Side-chain swaps in a minibinder for a Paramecium phosphopantetheinyl transferase domain

The binder covered a surface of helices and loops on a 4'-phosphopantetheinyl transferase domain-containing protein from Paramecium. Aromatic and aliphatic side chains lay there among charged ones, facing mainly the first and third helices of the 75-residue binder. All structures and effects on binding described here were predicted by computation, and none was measured.

Target sequence: MKAIKGIGVDIVNNQRMLNIIKAQYAERFLVKVLHPYEIEQFKGKPTIQLQQQFLASRWAVKEALVKASSFKELVFPEVEICRKHDKPNIVLHNKNLEYFKKNFGNDYEIQVSISHEDSYSIGFVILQI

Starting binder sequence: SEEEHIEAFMDAEEENNPAKALAAVRALLSEALEESREEAIAMAKFLKRFARFSGNPDDDFNDDEWDEIIEEYEQ

Backbone model:
């Protein structure tokens, strides 16, 4: 049985993402925040409203992971949020994976929940060791 | 413009130049029109969170300086 090492929550206004998506710097921002597979998913969304929600939720989850792990230098594009057994799941790559193995061992678990209401997206993360 | 200052921030981060990044945020905040002030403050807070994710810990990048500048305009 694993103990809770940390908990993180973050809330993001979807409208803020709209301003970013419409700006000339949008692609530079996406590359700094999203994993390449997430960029592909973002670009495949059929509406800008779904793009806003997608970007906001990924940002919120990655911020929540920073809070749950206390790893302020988390590299966001090396965090991949995907689905596993119909639930959100986090896969860590490269330097994030190395940090987690070094500081939390090989048996940590990351639980993720995402919710949306009105114009906000919420990410919730539990780190268990 | 707002976009120009945000792009200058991103350039500064790519150059690993925290002083230039902070200067870009000051420009964003100081040049914001009164009716756009709340939006500029929200963007400055967002850029602070952004910098934390992509920056190295260093002695030249002080969270207290960021907070002081943002608080000055949060009125």
């Amino acid at each position: 049985m694993k103990a809770i090492k940390g908990i993180g929550v973050d809330i993001v206004n979807n409208q803020r993402m709209l301003n970013i998506i419409k700006a000339q710097y949008a692609e530079r921002f996406l590359v700094k925040v999203l994993h390449p597979y997430e960029i592909e998913q973002f670009k495949g969304k059929p509406t800008i409203q779904l793009q806003q929600q997608f970007l906001a939720s990924r940002w919120a989850v990655k911020e929540a992971l920073v809070k749950a792990s206390s790893f302020k230098e988390l590299v966001f594009p090396e965090v991949e949020i995907c689905r596993k057994h119909d639930k959100p799941n986090i896969v860590l790559h490269n330097k994030n994976l190395e940090y987690f193995k070094k500081n939390f061992g090989n048996d940590y678990e990351i639980q993720v929940s995402i919710s949306h209401e009105d114009s906000y997206s919420i990410g919730f993360v539990i780190l268990q060791i | 413009s707002e976009e120009e200052h945000i792009e200058a921030f991103m350039d500064a981060e790519e150059e690993n130049n925290p002083a230039k990044a902070l200067a870009a945020v000051r420009a964003l905040l100081s040049e914001a029109l009164e009716e756009s002030r709340e939006e500029a403050i929200a963007m400055a807070k967002f850029l602070k969170r952004f910098a934390r994710f992509s920056g190295n810990p260093d002695d030249d990048f002080n969270d207290d300086e960021w907070d002081e500048i943002i608080e000055e305009y949060e009125q």

Every swap was made in the binder. Each variant was built from the best design so far and compared with it, beginning with the starting binder.

1. Isoleucine 6 to glutamine was paired with methionine 43 to aspartate. In helix 1, Ile6 had rested against the target's Tyr25, while Met43 in helix 3 had grazed that ring and the target's Arg16. The pair was predicted to be very harmful and was dropped. No reliable binding arrangement emerged, but polar side chains were probably poor substitutes for hydrophobic ones beside the aromatic ring.

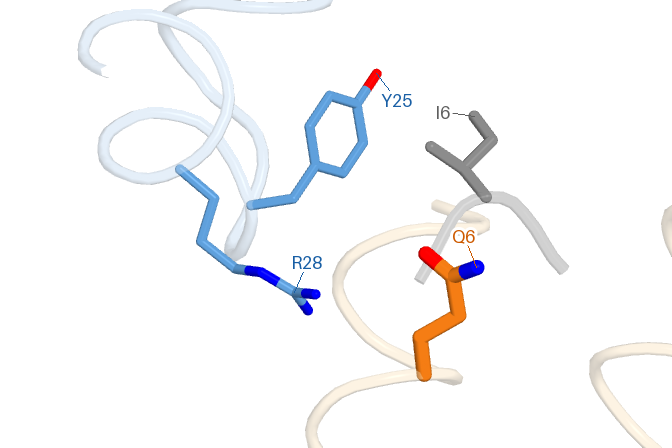
Isoleucine 6 to glutamine, overlaid on the earlier pose near Tyr25 and Arg28, with the old side chain gray, the new one orange and target residues blue. The close-ups each come from a single predicted structure, whose polar contacts are dashed; some don't hold up in repeat predictions, and the text doesn't count them.

2. This variant combined isoleucine 6 to aspartate with phenylalanine 46 to leucine. Ile6 had touched the target's Tyr25, and Phe46 in helix 3 had lain against its Phe29 and Trp59. The swaps were predicted to be harmful, and the binder's placement became uncertain. Either a charge beside Tyr25 or the loss of a broad ring among the target's aromatics could have been responsible.

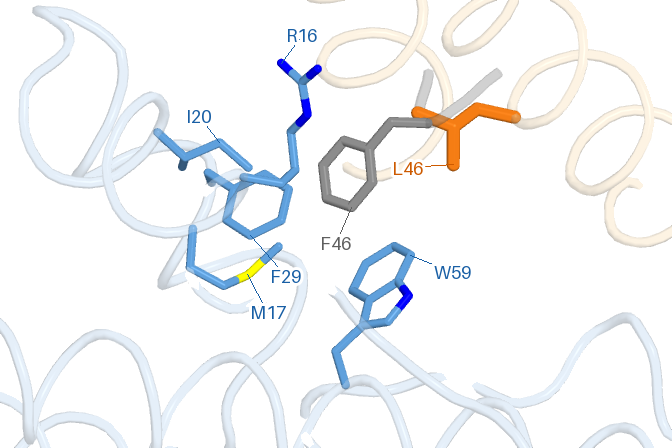
Phenylalanine 46 to leucine, overlaid on the earlier pose near the target's Ile20, Phe29 and Trp59.

3. Helix 3 received glutamate 39 to isoleucine and alanine 42 to isoleucine. Both old residues had brushed the target's Arg16, and Glu39 also its Asn19. The predicted effect was harmful, with no dependable model of the complex. Removing an acid near the arginine while adding hydrophobic bulk may have suited this polar edge badly.

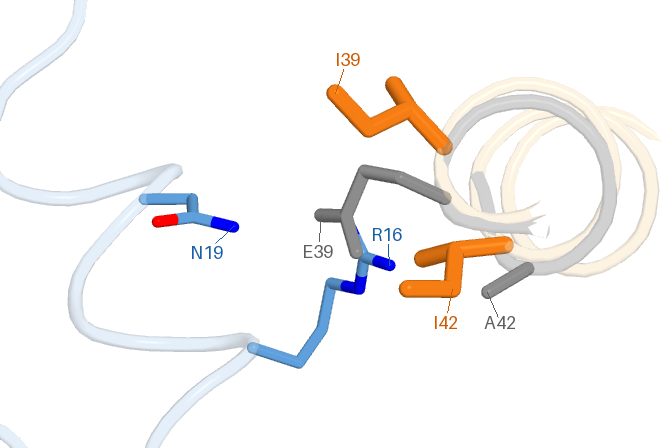
Alanine 42 to isoleucine and glutamate 39 to isoleucine, overlaid on the earlier pose beside the target's Arg16 and Asn19.

4. In the loop after helix 3, phenylalanine 53 to glycine accompanied asparagine 56 to aspartate. Phe53 had leaned on the target's Phe76, whereas Asn56 had no regular partner. The combination was predicted to be helpful and became the best design so far. Neither new residue kept steady contact with the target, but the binder's Arg49 now lay against the target's Phe76 and packed less against its Glu63. Removing the ring may have made room for the arginine, although a change in loop shape from either swap was also possible.

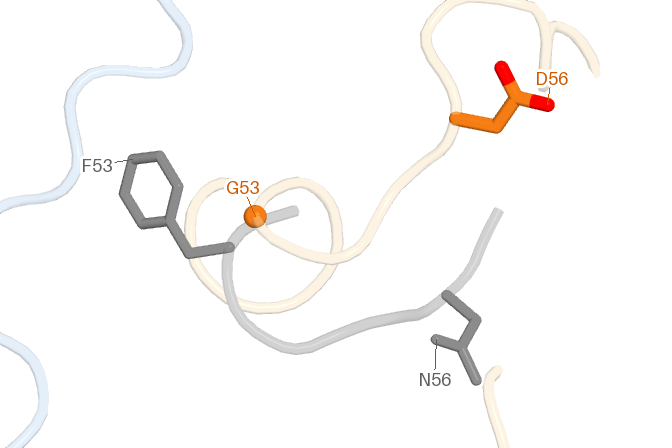
Phenylalanine 53 to glycine and asparagine 56 to aspartate, with the old binder overlaid on the new pose and no target residue near enough to draw.

5. Four swaps came together: glutamate 3 to isoleucine, glutamate 14 to aspartate, glutamate 39 to asparagine and phenylalanine 46 to valine. In helix 1, Glu3 had touched the target's Ala23 and Tyr25 and hydrogen-bonded to its Gln24 backbone, and Glu14 had formed a salt bridge with its Arg28. Glu39 had no lasting contact, while Phe46 had nestled among the target's Phe29, Val33, Trp59 and Phe76. Prediction marked the set as very harmful, and it yielded no trustworthy complex. Valine probably underfilled the aromatic patch, but the other swaps could have shared the blame.

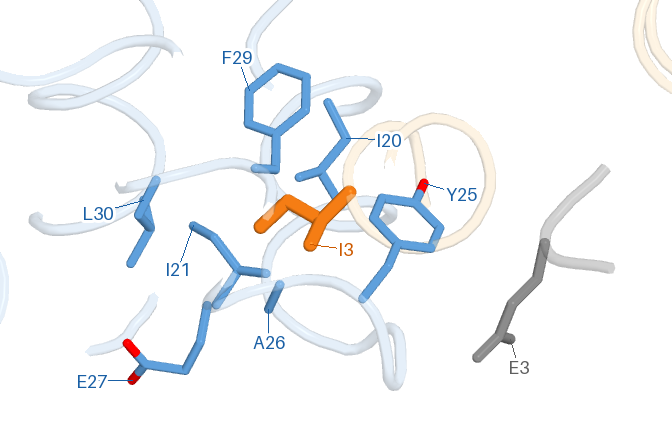
Glutamate 3 to isoleucine, overlaid on the earlier pose near the target's Ile20, Ile21, Tyr25 and Phe29.

6. Glutamate 39 to alanine was tried with alanine 42 to asparagine. Glu39 had no consistent partner, and Ala42 had only just reached the target's Arg16. This variant was predicted to be harmful and could not be placed reliably on the target. Such sparse original contacts did not explain the loss.

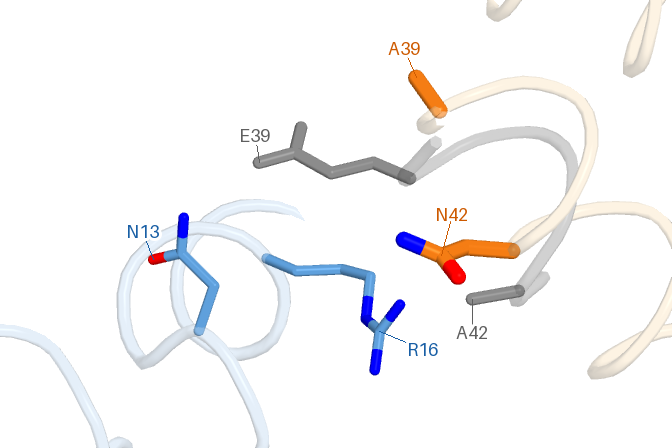
Alanine 42 to asparagine and glutamate 39 to alanine, overlaid on the earlier pose near the target's Asn13 and Arg16.

7. The swaps were aspartate 11 to lysine, glutamate 13 to glutamine, alanine 42 to valine and phenylalanine 50 to leucine. In helix 1, Asp11 and Glu13 had formed salt bridges with the target's Arg28 and Lys32, respectively. In helix 3, Ala42 had grazed the target's Arg16, and Phe50 had pressed on its Lys32 and Val33. Together they were predicted to be very helpful, and all four were carried forward. Lys11 had no steady partner and Gln13 merely brushed Lys32, but Val42 packed against Arg16, and Leu50 met the target's Phe29, Lys32 and Trp59. The binder's Phe46 reached the target's Ile20, its Gly55 made a backbone-to-backbone hydrogen bond with the target's Glu73, and its Pro57 settled on the target's Phe71. A closer overall fit may have outweighed the lost salt bridges.

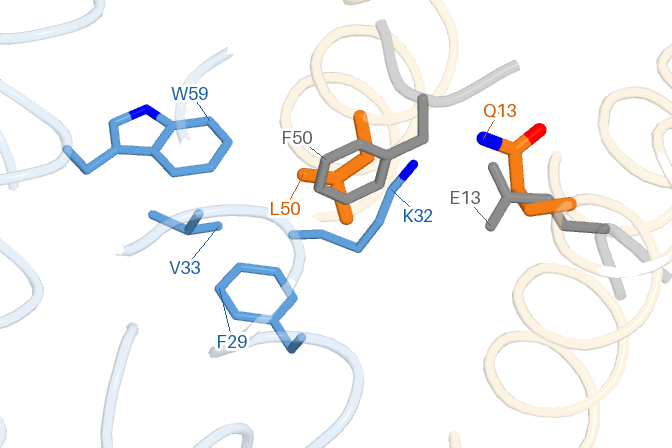
Phenylalanine 50 to leucine and glutamate 13 to glutamine, beside the target's Phe29, Lys32, Val33 and Trp59.

8. Serine 36 to glutamate and methionine 43 to glutamine both fell in helix 3. Ser36 had stayed clear of the target, while Met43 had rested on its Ile20. The pair was predicted to be harmful and was set aside. Neither new residue held a contact, which suggested that a polar amide could not replace methionine's hydrophobic packing.

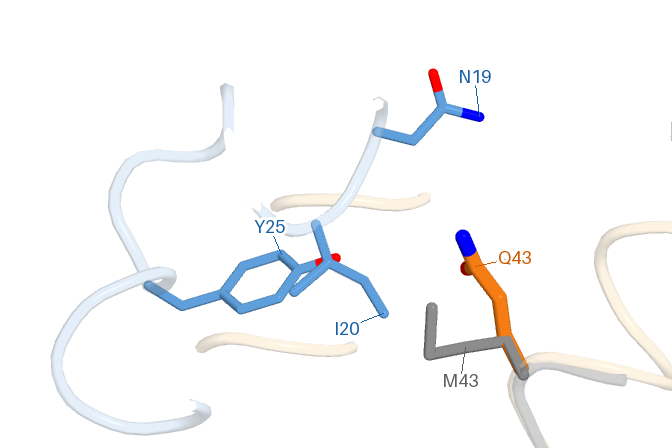
Methionine 43 to glutamine, near the target's Asn19, Ile20 and Tyr25.

9. Lysine 11 to aspartate and leucine 50 to phenylalanine restored two starting residues. Lys11 had lacked a partner, and Leu50 had touched the target's Phe29, Lys32 and Trp59. The reversal was predicted to be helpful and gave the new best design so far. Asp11 regained its salt bridge with the target's Arg28, and Phe50 added the target's Val33 to the leucine's contacts. The binder's Met10 packed on Lys32, its Gln13 hydrogen-bonded to that lysine and its Met43 reached Phe29, although its Glu3 let go of the target's Ala23 and Gln24. Matching charge and fuller packing were plausible reasons. The comparison also implied that the gain in variant 7 had come from Gln13, Val42 or both.

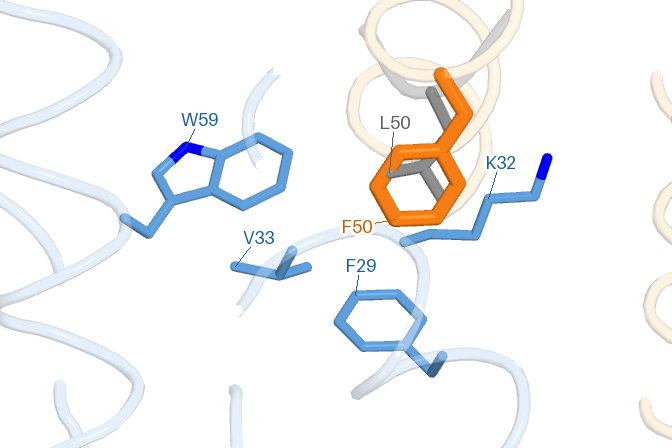
Leucine 50 to phenylalanine, among the target's Phe29, Lys32, Val33 and Trp59.

10. Valine 42 to tyrosine was combined with arginine 52 to asparagine. Val42 had lain against the target's Arg16. Arg52, in helix 3, had packed along the target's Lys72 and Glu73, forming a salt bridge with the latter. The result was predicted to be very harmful. Tyr42 still touched Arg16, and the binder's Glu39 gained a salt bridge there, but Asn52 scarcely reached the target loop. The binder's Glu7, Met10 and Met43 also lost contacts. Asparagine probably lacked the necessary length and charge, and the bulky tyrosine may have shifted the binder.

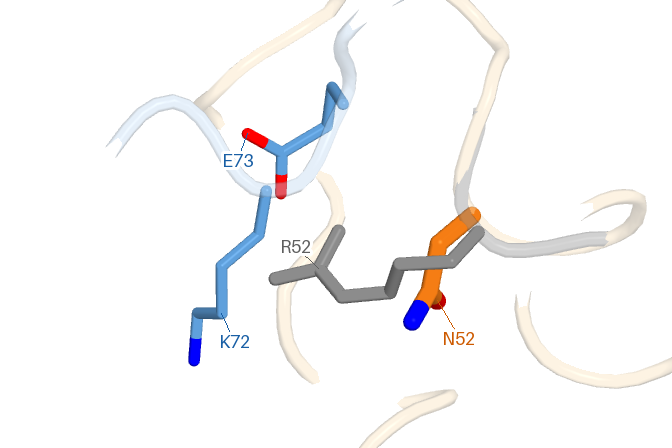
Arginine 52 to asparagine, beside the target's Lys72 and Glu73.

11. Glutamate 3 to aspartate and aspartate 11 to glutamate altered length while preserving charge. Glu3 had touched the target's Tyr25, and Asp11 had paired with its Arg28. These swaps were predicted to be very harmful. Asp3 stayed on Tyr25, but Glu11 only grazed Arg28, and the binder's Gln13, Met43 and Phe46 gave up contacts with the target's Lys32, Phe29 and Ile20, respectively. The reach of an acid apparently mattered as well as its charge.

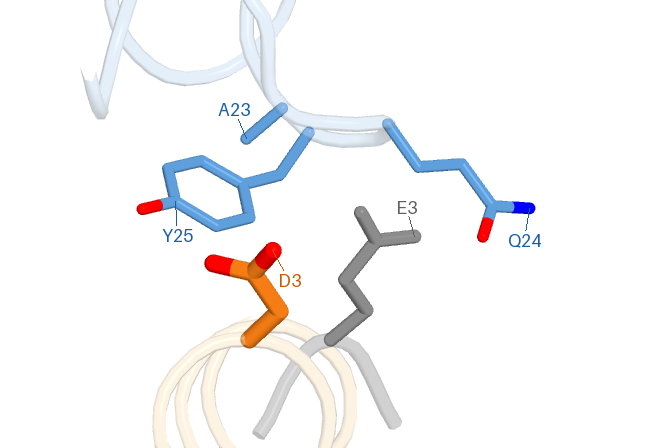
Glutamate 3 to aspartate, near the target's Ala23, Gln24 and Tyr25.

12. Helix 1 took glutamine 13 to asparagine and glutamate 14 to phenylalanine. Gln13 had hydrogen-bonded to the target's Lys32, and Glu14 had formed a salt bridge with its Arg28. The predicted effect was very harmful, and the binder found no convincing position. Phenylalanine could not supply the negative charge, and the shorter amide may have fallen short of the lysine.

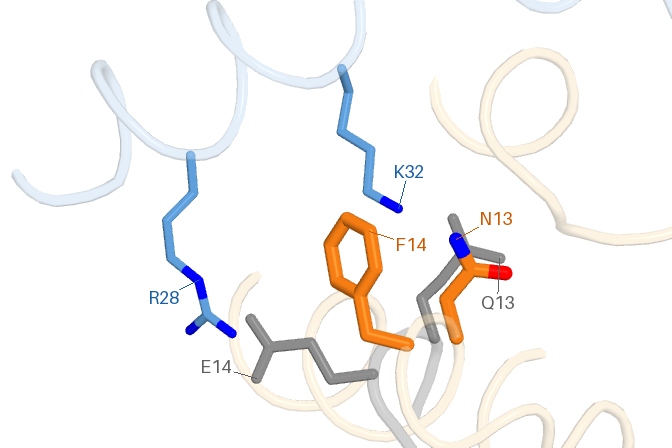
Glutamate 14 to phenylalanine and glutamine 13 to asparagine, overlaid on the earlier pose beside the target's Arg28 and Lys32.

13. Glutamate 3 to leucine came with aspartate 56 to serine. Glu3 had rested on the target's Tyr25, and Asp56 had lightly touched its Glu73. The variant was predicted to be very harmful, leaving the binding arrangement unresolved. Each swap removed a negative charge, but these modest contacts did not account for so large an effect.

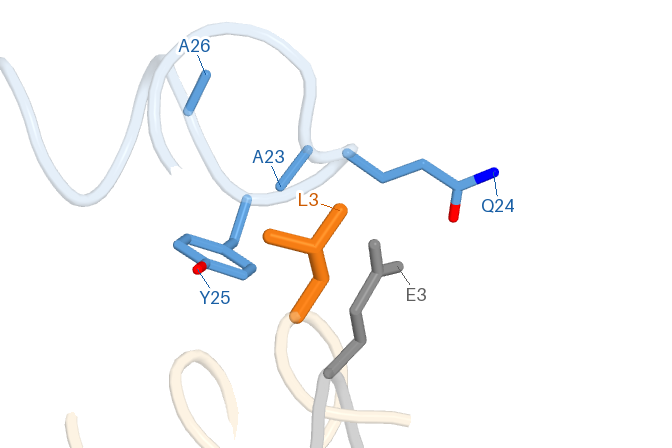
Glutamate 3 to leucine, overlaid on the earlier pose near the target's Ala23, Gln24, Tyr25 and Ala26.

14. This variant carried glutamate 3 to threonine, glutamate 7 to phenylalanine, glutamate 39 to asparagine and phenylalanine 50 to leucine. Glu3 and Glu7 had flanked the target's Tyr25, with Glu7 also forming a salt bridge to its Arg28. Glu39 had hydrogen-bonded to the target's Asn19, and Phe50 had covered its Phe29, Lys32, Val33 and Trp59. The set was predicted to be very harmful and gave no credible complex. Stripping acids from a face opposite basic residues was one plausible cause, though no single swap could be blamed.

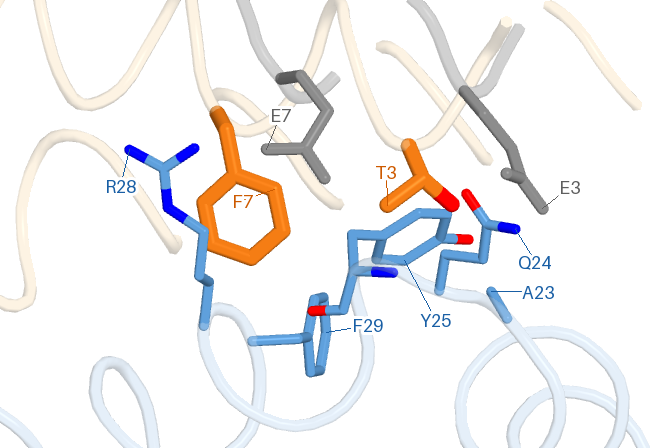
Glutamate 7 to phenylalanine and glutamate 3 to threonine, overlaid on the earlier pose near the target's Tyr25, Arg28 and Phe29.

15. Glutamine 13 to asparagine was paired with arginine 49 to lysine. Gln13 had hydrogen-bonded to the target's Lys32. From helix 3, Arg49 had packed on the target's Trp59, Val66 and Phe76, formed a salt bridge with its Glu63 and hydrogen-bonded to its Lys72 backbone. Chemically conservative as they were, the swaps were predicted to be very harmful. Asn13 hardly reached Lys32, and Lys49 retained only Phe76. Lysine probably could not reproduce the way arginine's flat guanidinium group packs and donates hydrogen bonds in several directions.

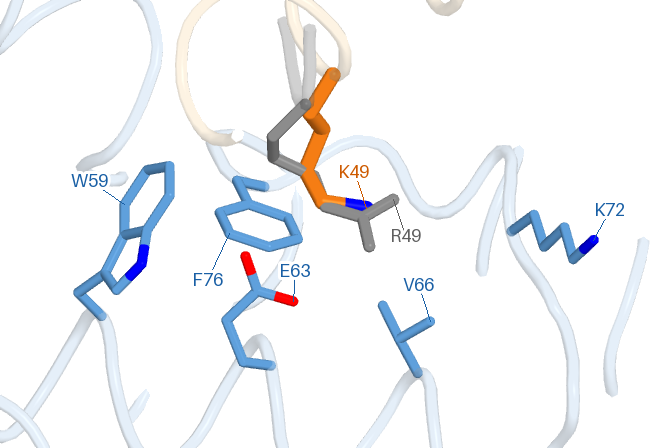
Arginine 49 to lysine, among the target's Trp59, Glu63, Val66, Lys72 and Phe76.

16. Glutamate 7 to aspartate accompanied arginine 52 to proline. Glu7 had engaged the target's Tyr25 and Arg28, and Arg52 its Lys72 and Glu73. Prediction classed the pair as very harmful. Asp7 kept the salt bridge with Arg28 but left Tyr25, and Pro52 had no steady contact. The binder's Gly55 and Pro57 also released the target's Glu73 and Phe71. Besides removing a charge, proline may have distorted the end of helix 3 and displaced the following loop.

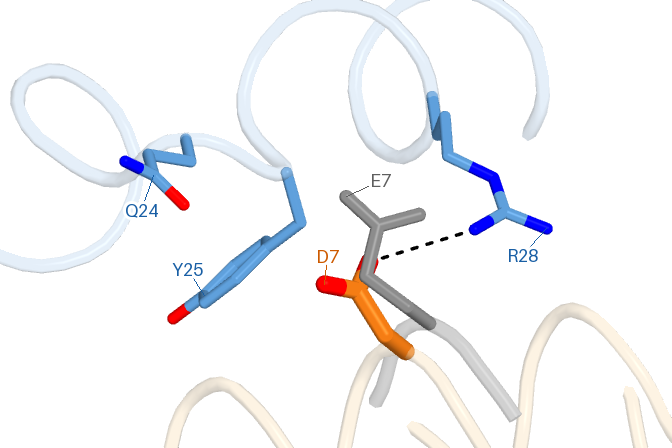
Glutamate 7 to aspartate, near the target's Gln24, Tyr25 and Arg28.

17. Phenylalanine 50 to leucine was tried with glycine 55 to serine. Phe50 had covered the target's Phe29, Lys32, Val33 and Trp59, and Gly55 had bonded backbone to backbone with its Glu73. The combination was predicted to be very harmful. Leu50 lost Val33, Ser55 only skimmed Glu73, and the binder's Met43 and Phe46 both left Phe29. Since leucine had been tolerated in variant 7, serine may have contributed by restricting a backbone shape open to glycine.

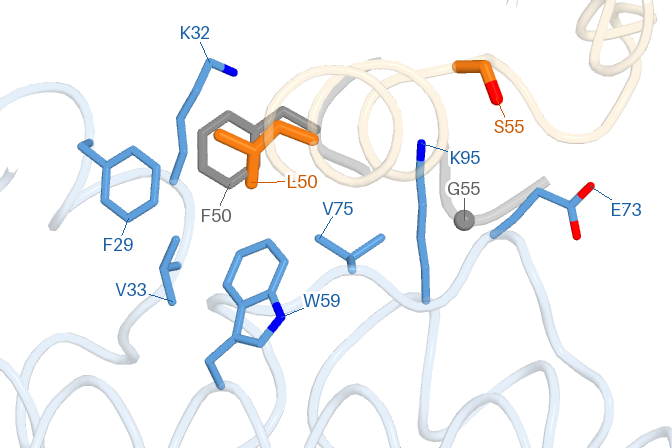
Phenylalanine 50 to leucine and glycine 55 to serine, near the target's Phe29, Lys32, Val33, Trp59 and Glu73.

The best design overall was variant 9, whose confidently modelled interface was predicted to be a large improvement on the start. It retained glutamate 13 to glutamine, alanine 42 to valine, phenylalanine 53 to glycine and asparagine 56 to aspartate.

Final binder sequence: SEEEHIEAFMDAQEENNPAKALAAVRALLSEALEESREEAIVMAKFLKRFARGSGDPDDDFNDDEWDEIIEEYEQ

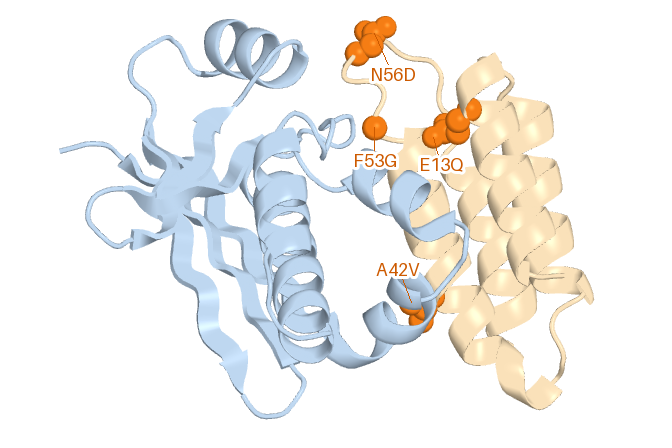
The whole final complex, with the target pale blue, the binder pale orange and side chains that differ from the start as orange spheres.

The predictions favored a hydrophobic center, with the binder's Met43, Phe46 and Phe50 covering the target's Ile20, Phe29, Val33 and Trp59, and its Ile6 and Met10 resting on the target's Tyr25 and Phe29. Around this center they favored acids of suitable length: Glu3 and Glu7 beside Tyr25, and Glu7, Asp11 and Glu14 facing the target's Arg28. The binder's Gln13 suited the target's Lys32, and its compact Val42 suited Arg16. On the other side, they favored the binder's Arg49 and Arg52 against the target's Glu63 and Glu73, followed by a loop with glycine at 53 and 55. Because swaps were always made in groups, each preference remained an inference. The changes to avoid, according to the predictions, were polar residues at binder positions 6 and 43, smaller side chains at 46 and 50, removal or resizing of the contacting acids in helix 1, and replacement of either arginine.